User: What surface does this nanobody cover on its target, a Veg family protein from Clostridia?

Target, possibly one domain of the protein: MFSKSDIENFKKKLELMVGKTIIFRYNYNKTKVKKDGVIYEGVIENISSNVIVLRKNINGNIGLIESYTFVDILSGDMEIIDIY

Starting nanobody: EVQLVESGGGLVQAGGSLRLFCAASGFTFSHSRTAWLRQAPGKRREWVADITSSGFTLYADSVKDRFTISRDNAKNTVSLQMNSLKPEDTAIYFCARVEVRRVGGQWTVDNATDYWGQGTQVTVSS

In silico complex, binder last:
Amino acid sequence: MFSKSDIENFKKKLELMVGKTIIFRYNYNKTKVKKDGVIYEGVIENISSNVIVLRKNINGNIGLIESYTFVDILSGDMEIIDIY
Amino acid sequence: EVQLVESGGGLVQAGGSLRLFCAASGFTFSHSRTAWLRQAPGKRREWVADITSSGFTLYADSVKDRFTISRDNAKNTVSLQMNSLKPEDTAIYFCARVEVRRVGGQWTVDNATDYWGQGTQVTVSS
Repeated sequence: MFSKSDIENFKKKLELMVGKTIIFRYNYNKTKVKKDGVIYEGVIENISSNVIVLRKNINGNIGLIESYTFVDILSGDMEIIDIY
Repeated sequence: EVQLVESGGGLVQAGGSLRLFCAASGFTFSHSRTAWLRQAPGKRREWVADITSSGFTLYADSVKDRFTISRDNAKNTVSLQMNSLKPEDTAIYFCARVEVRRVGGQWTVDNATDYWGQGTQVTVSS
């Protein structure tokens, strides 16, 4: 269970990662347990009230801006593989 | 192949502290996530904490505010500082490492299986 202070602390930790590259897998099919094998890469551009905003990299090119909720990360739907 | 060796376990009184270490050996490259897991007798292995290359951390609810995972990239080690230990923290503690590398323009997870070394025993007496 995550309190308001837990969420705020989580946000503060993510804010330290702005500008870094995130490597992640995302479960777009929430009705299935299987994860696809596709690993995504993006740059963390900013942290909003309850979302992480990142720009995906596609084959070395600048891709789309996407946002994911903190709940996506905490639930494991967005699996952080690394941030560097 | 990366080999992981856990150390630092022992017997400690409730309320005490221990620091565990996970040392990697072999030829490794950057871009790895390291996790601590634990298994109490008769129970399933449970996730404890994660740390990324840049130091982003996640903790299981049962250990947050008491345990701290940290990383020393120069020594290729990850540690777990365990404070305010309770008897229910008694378990064998294992570390696991997920490495990624770019192959042909795509990220590939290296060594998809977690390492299942012997682990290090932590026993917390009341």

Reply: It covers the target's C-terminal strand, E79 to Y84, with a helix face on one side and neighboring strands on the other. The surface mixes hydrophobic and charged side chains. Numbering is sequential along each chain, not an antibody scheme. All structures and binding effects here are predictions, and experiments might disagree.

User: What do the binder substitutions S53->F and F56->L do?

Reply: In CDR2, S53 hydrogen-bonds to target D82, and F56 nestles among target F10, K13, L14, M17, I80 and I83. Computed binding goes down sharply. No reliable pose emerges, but losing a polar contact and shrinking a hydrophobic anchor could both contribute.

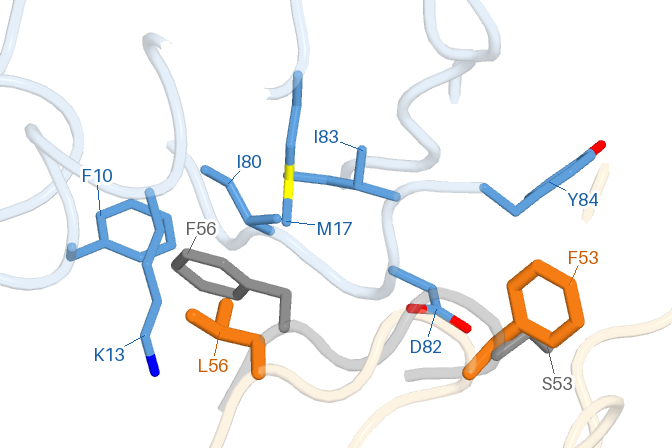
F56->L and S53->F near target F10, M17 and D82, with old side chains gray, new ones orange and target residues blue. These views use one predicted model apiece and draw its polar contacts as dashes; the text goes by what most predictions agree on, which may be fewer bonds.

User: And S32->H with W107->K?

Reply: The backbone of S32 in CDR1 bonds to target D82. W107 in CDR3 lies against target I23, I39 and E41, hydrogen-bonding to the last. This pair ranks far below the start and cannot be placed with confidence. Lysine probably covers the isoleucines poorly, though histidine may share the blame.

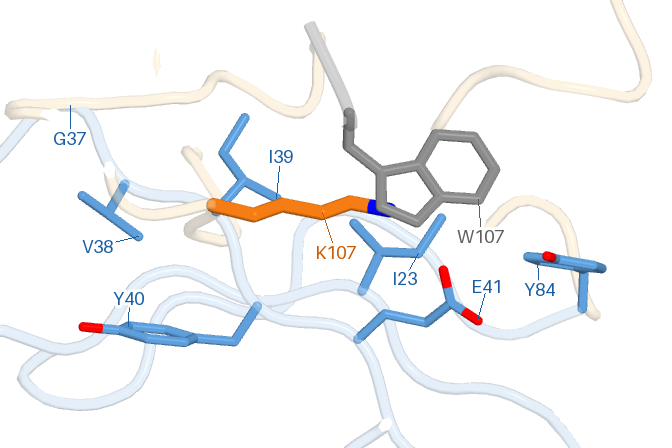
W107->K overlaid on the earlier pose, beside target I23, I39 and E41.

User: What about S54->T, L58->Y and R102->K?

Reply: In CDR2, S54 touches target K20 and bonds to the I83 backbone, while L58 meets target F10. R102 in CDR3 forms a salt bridge with target E41. The variant ranks lower than the start. Its pose shifts: T54 moves to target K13 and M17, and Y58 to E79 and I80, while K102 keeps the bridge. Contacts lost at target D82 and Y84 may explain the cost.

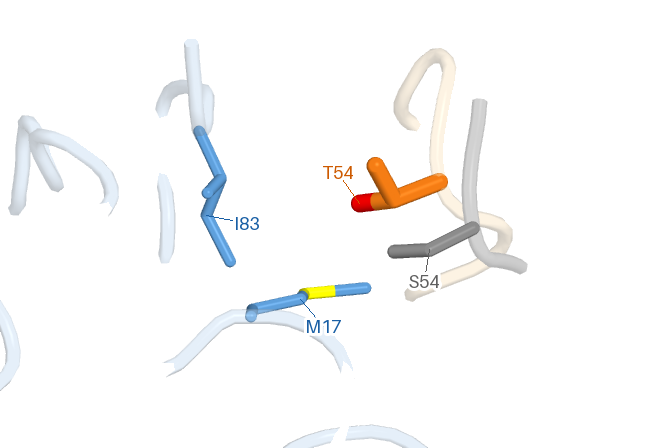
S54->T near target M17 and I83, with the old binder overlaid on the new pose.

User: How do V98->L and T108->V fare?

Reply: Both sit in CDR3, where V98 grazes target I81 and T108 grazes I39. Computed binding goes up, making this the best design so far and the base for the next round. L98 now rests against I81, while V108 stays peripheral. Leucine's longer reach is a plausible cause, although neither substitution is tested alone.

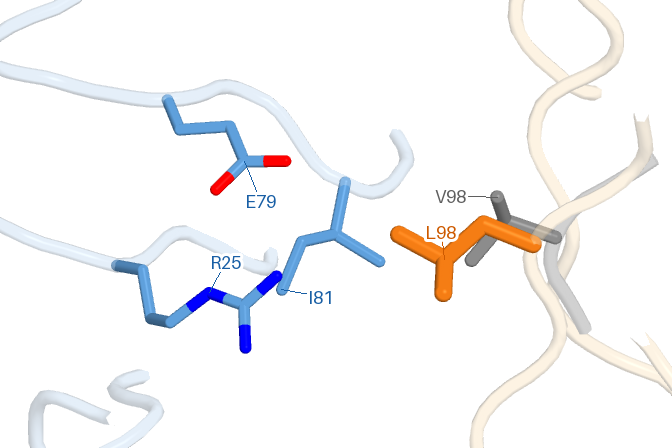
V98->L beside target R25, E79 and I81.

User: What happens with S54->T and F56->Q?

Reply: S54 bonds to the target's I83 backbone, and F56 fills the patch between helix and strand. Together the substitutions are expected to hurt badly. There is no dependable pose to inspect, but polar glutamine seems a poor match for that largely hydrophobic patch.

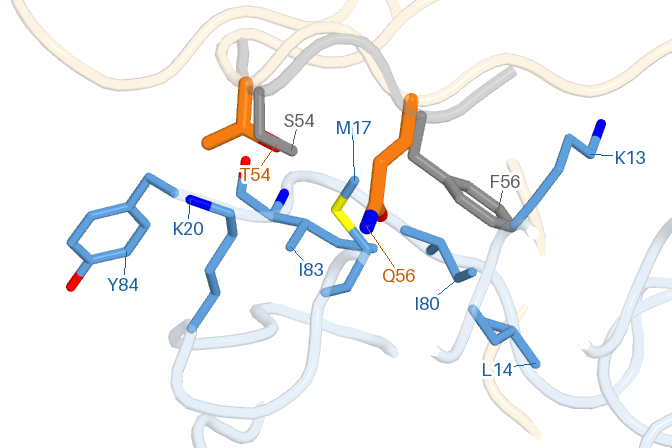
F56->Q and S54->T overlaid on the earlier pose, near target L14, M17 and I83.

User: And L58->H with G105->A?

Reply: L58 now contacts target F10 and I73, while G105 in CDR3 brushes target N59. This ranks far lower, leaving the binding geometry uncertain. Histidine may be too polar for those neighbors, or alanine may restrict the loop.

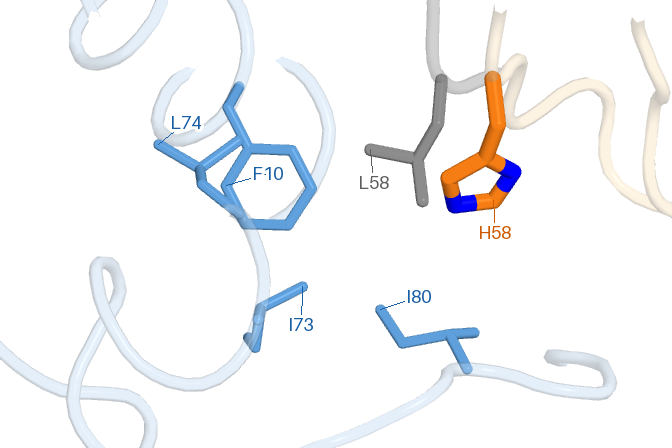
L58->H among target F10, I73, L74 and I80.

User: What about R33->N and R102->N?

Reply: R33 in CDR1 pairs with target E79 and bonds to the I80 backbone; R102 pairs with target E41. Computed binding goes down steeply, and no clear pose results. Short, neutral asparagine cannot replace either salt bridge, which likely matters.

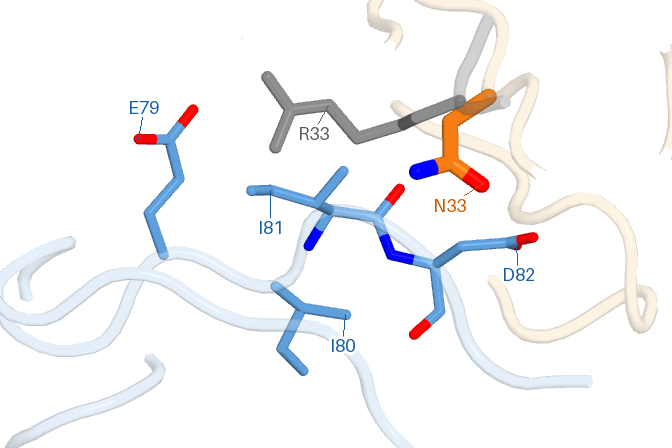
R33->N overlaid on the earlier pose, near target E79 and I80.

User: How about R33->A, F56->L and W107->F?

Reply: R33 engages target E79, F56 the helix face, and W107 target I23, I39 and E41. The combination ranks much lower. Its placement is unresolved, but all three side chains shrink, so several anchors probably weaken at once.

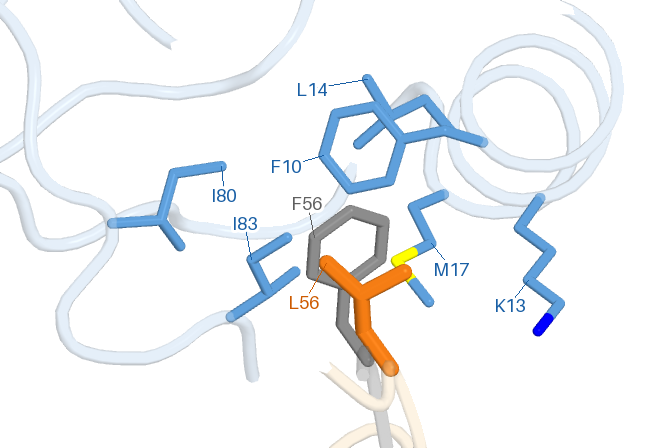
F56->L among target F10, L14, M17 and I83.

User: What do S53->T and S54->G do?

Reply: These serines bond to target D82 and I83 respectively, and S54 also touches K20. The pair is expected to hurt greatly. T53 keeps its bonds and adds contact with target Y84, but G54 retains only the backbone bond to I83. Binder F56 also loses target I80. Removing the hydroxyl and adding flexibility at 54 may loosen CDR2.

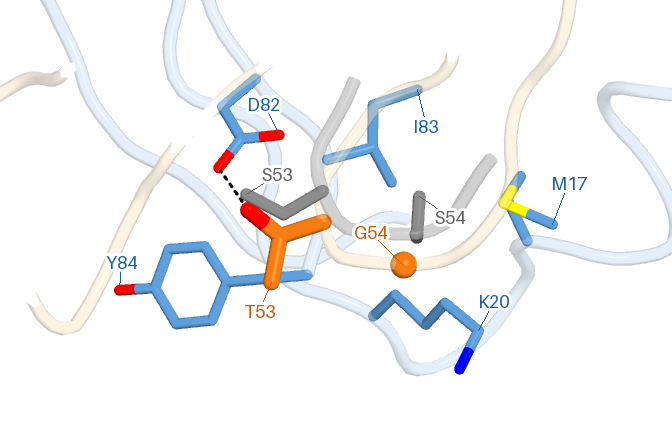
S54->G and S53->T near target K20, D82, I83 and Y84.

User: And S54->T, Y59->R and W107->Y?

Reply: S54 holds target I83, Y59 in CDR2 skims target K13, and W107 covers target I23, I39 and E41. Computed binding goes down a long way. Yet T54 bonds to D82 and I83, and Y107 keeps tryptophan's partners and adds a bond to target Y84. R59 has no stable partner. The contacts do not explain so large a drop.

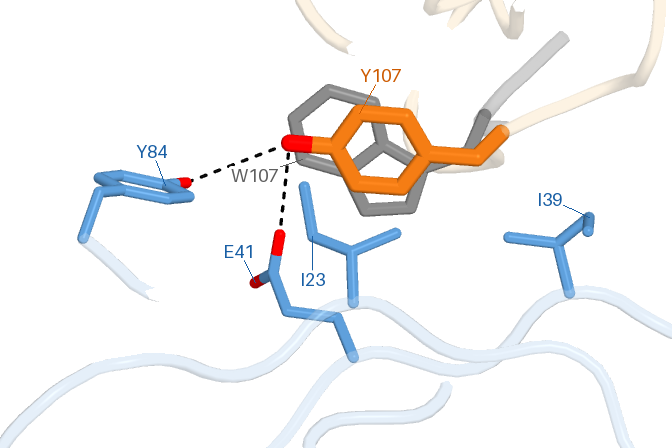
W107->Y beside target I23, I39, E41 and Y84.

User: What about R102->K, V109->P and N111->G in CDR3?

Reply: R102 pairs with target E41, V109 lightly touches target R25 and I39, and N111 has no lasting contact. This ranks higher and becomes the best design so far. K102 preserves the bridge, P109 settles against I39, and G111 stays free. Binder D61 gains a bond to target M1, though binder R33 now lies near the similarly charged target R25. Proline may steady the loop, but its share cannot be separated.

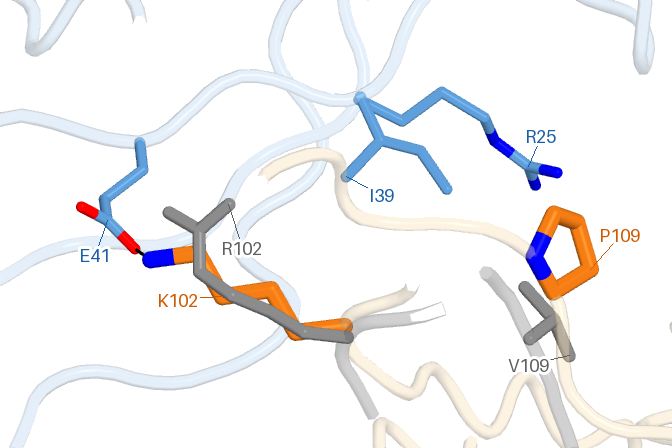
V109->P and R102->K near target R25, I39 and E41.

User: From there, how do S53->N and L98->W fare?

Reply: S53 hydrogen-bonds to target D82, and L98 leans on target I81. The variant ranks far lower. Both new side chains make only glancing contact with those partners, suggesting that they fit poorly despite their greater size.

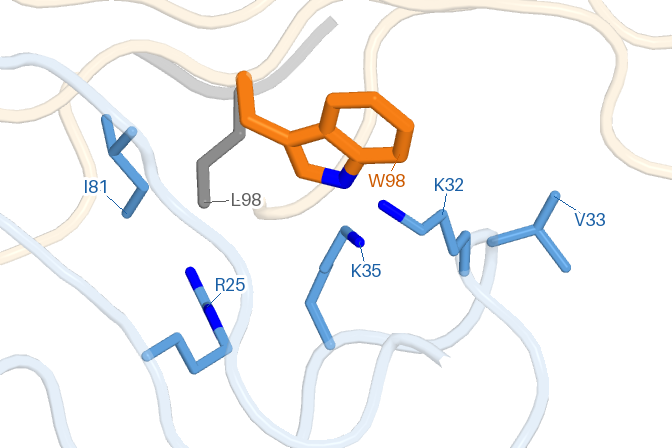
L98->W near target R25, K35 and I81.

User: And R33->K with D110->R?

Reply: R33 touches target I81 and bridges to E79, close to the positive target R25. D110 in CDR3 has no regular partner. These substitutions are expected to help, and both carry forward. K33 keeps the bridge and packing without the close approach to R25, while R110 makes no stable contact. Less repulsion may outweigh the losses, which include a bridge from binder D114 to R25, though R110 could contribute indirectly.

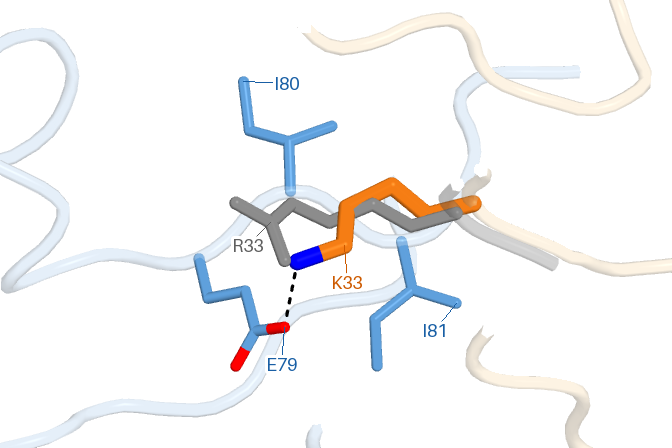
R33->K beside target E79, I80 and I81.

User: What happens with S30->H, H31->R and K33->M in CDR1?

Reply: S30 grazes target D82, H31 bonds to it and touches target I23 and Y84, and K33 pairs with target E79. Computed binding goes down. H30 has no steady partner, R31 gains a salt bridge to D82, and M33 keeps the packing without the charge. The new bridge apparently does not repay the lost one.

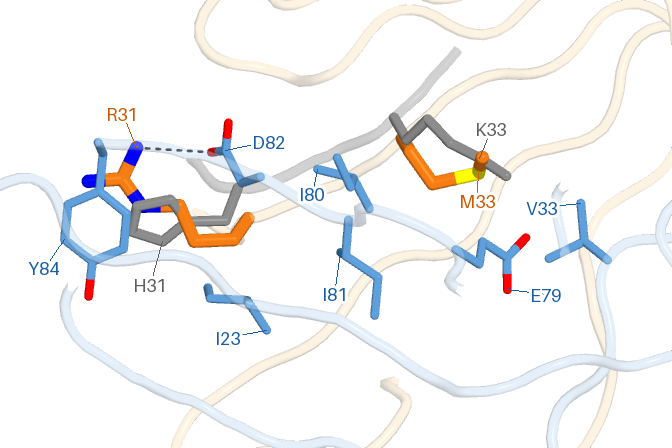
H31->R and K33->M near target E79, D82 and Y84.

User: How about K33->Q and T52->A?

Reply: K33 bridges to target E79, while T52 in CDR2 touches target I81 and hydrogen-bonds to D82. This ranks far below the best design so far. Q33 hydrogen-bonds to E79 and the target's I80 backbone, and A52 merely rests on D82. Losing both the charge and the hydroxyl is the likely cost.

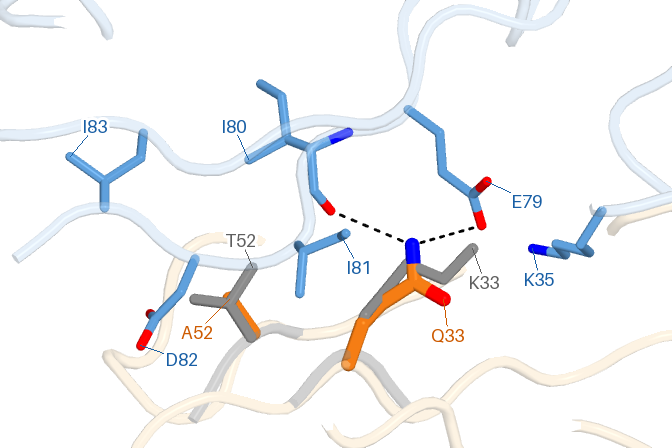
K33->Q and T52->A beside target E79, I81 and D82.

User: And T52->S with W107->A?

Reply: T52 bonds to target D82, and W107 spans target I23, I39 and E41. The change is expected to hurt severely. S52 touches D82 and target I83 without that bond, A107 reaches only I23, and binder H31 loses contacts too. Removing the large ring probably leaves the patch underfilled, though serine may add to the loss.

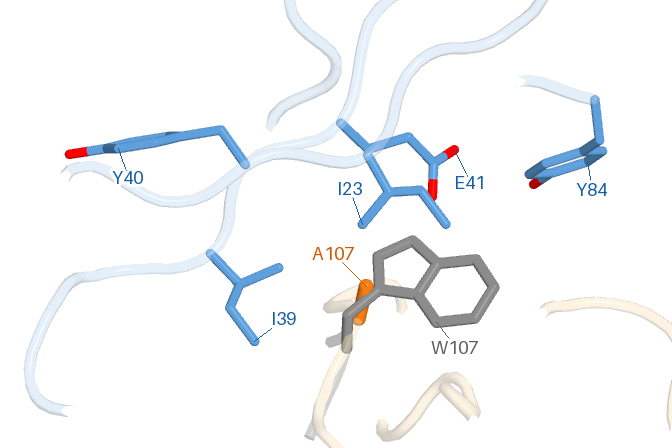
W107->A near target I23, I39 and E41.

User: What do V100->Y and K102->Y do?

Reply: In CDR3, V100 sits against target I81, and K102 pairs with target E41. Computed binding goes down heavily. Y100 still meets I81, but Y102 hardly reaches E41, so the missing salt bridge is a likely contributor.

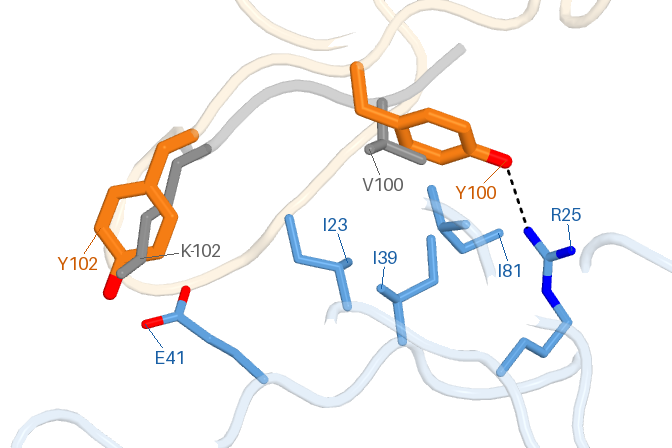
V100->Y and K102->Y near target I39, E41 and I81.

User: Which design is best overall, and what does this target want?

Reply: The best carries R33->K, V98->L, R102->K, T108->V, V109->P, D110->R and N111->G, and ranks far higher than the start in predicted binding.

Its sequence is: EVQLVESGGGLVQAGGSLRLFCAASGFTFSHSKTAWLRQAPGKRREWVADITSSGFTLYADSVKDRFTISRDNAKNTVSLQMNSLKPEDTAIYFCARLEVRKVGGQWVPRGATDYWGQGTQVTVSS

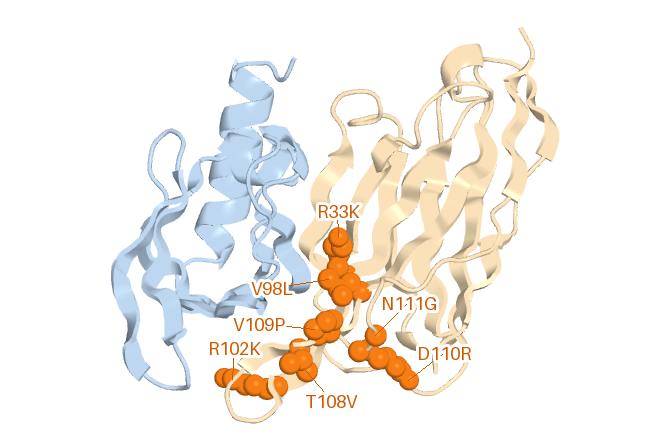
The final complex, with the target pale blue, the binder pale orange and side chains changed from the start as orange spheres.

The predictions favor hydrophobic cover flanked by positive charges, although substitutions always come in groups, so individual roles are inferred. Binder F56 and L58 cover the target's helical side, W107 and P109 meet target I39, and medium-sized aliphatic residues at 98 and 100 meet target I81. Lysines at binder 33 and 102 pair with target E79 and E41. Binder H31 and the small hydroxyl residues T52, S53 and S54 hydrogen-bond along target D82 and I83.

The predictions disfavor designs that neutralize 33 or 102, shrink F56 or W107, put polar rings at 58 or tryptophan at 98, or disturb positions 52 to 54, even with a substitution as modest as S54->T.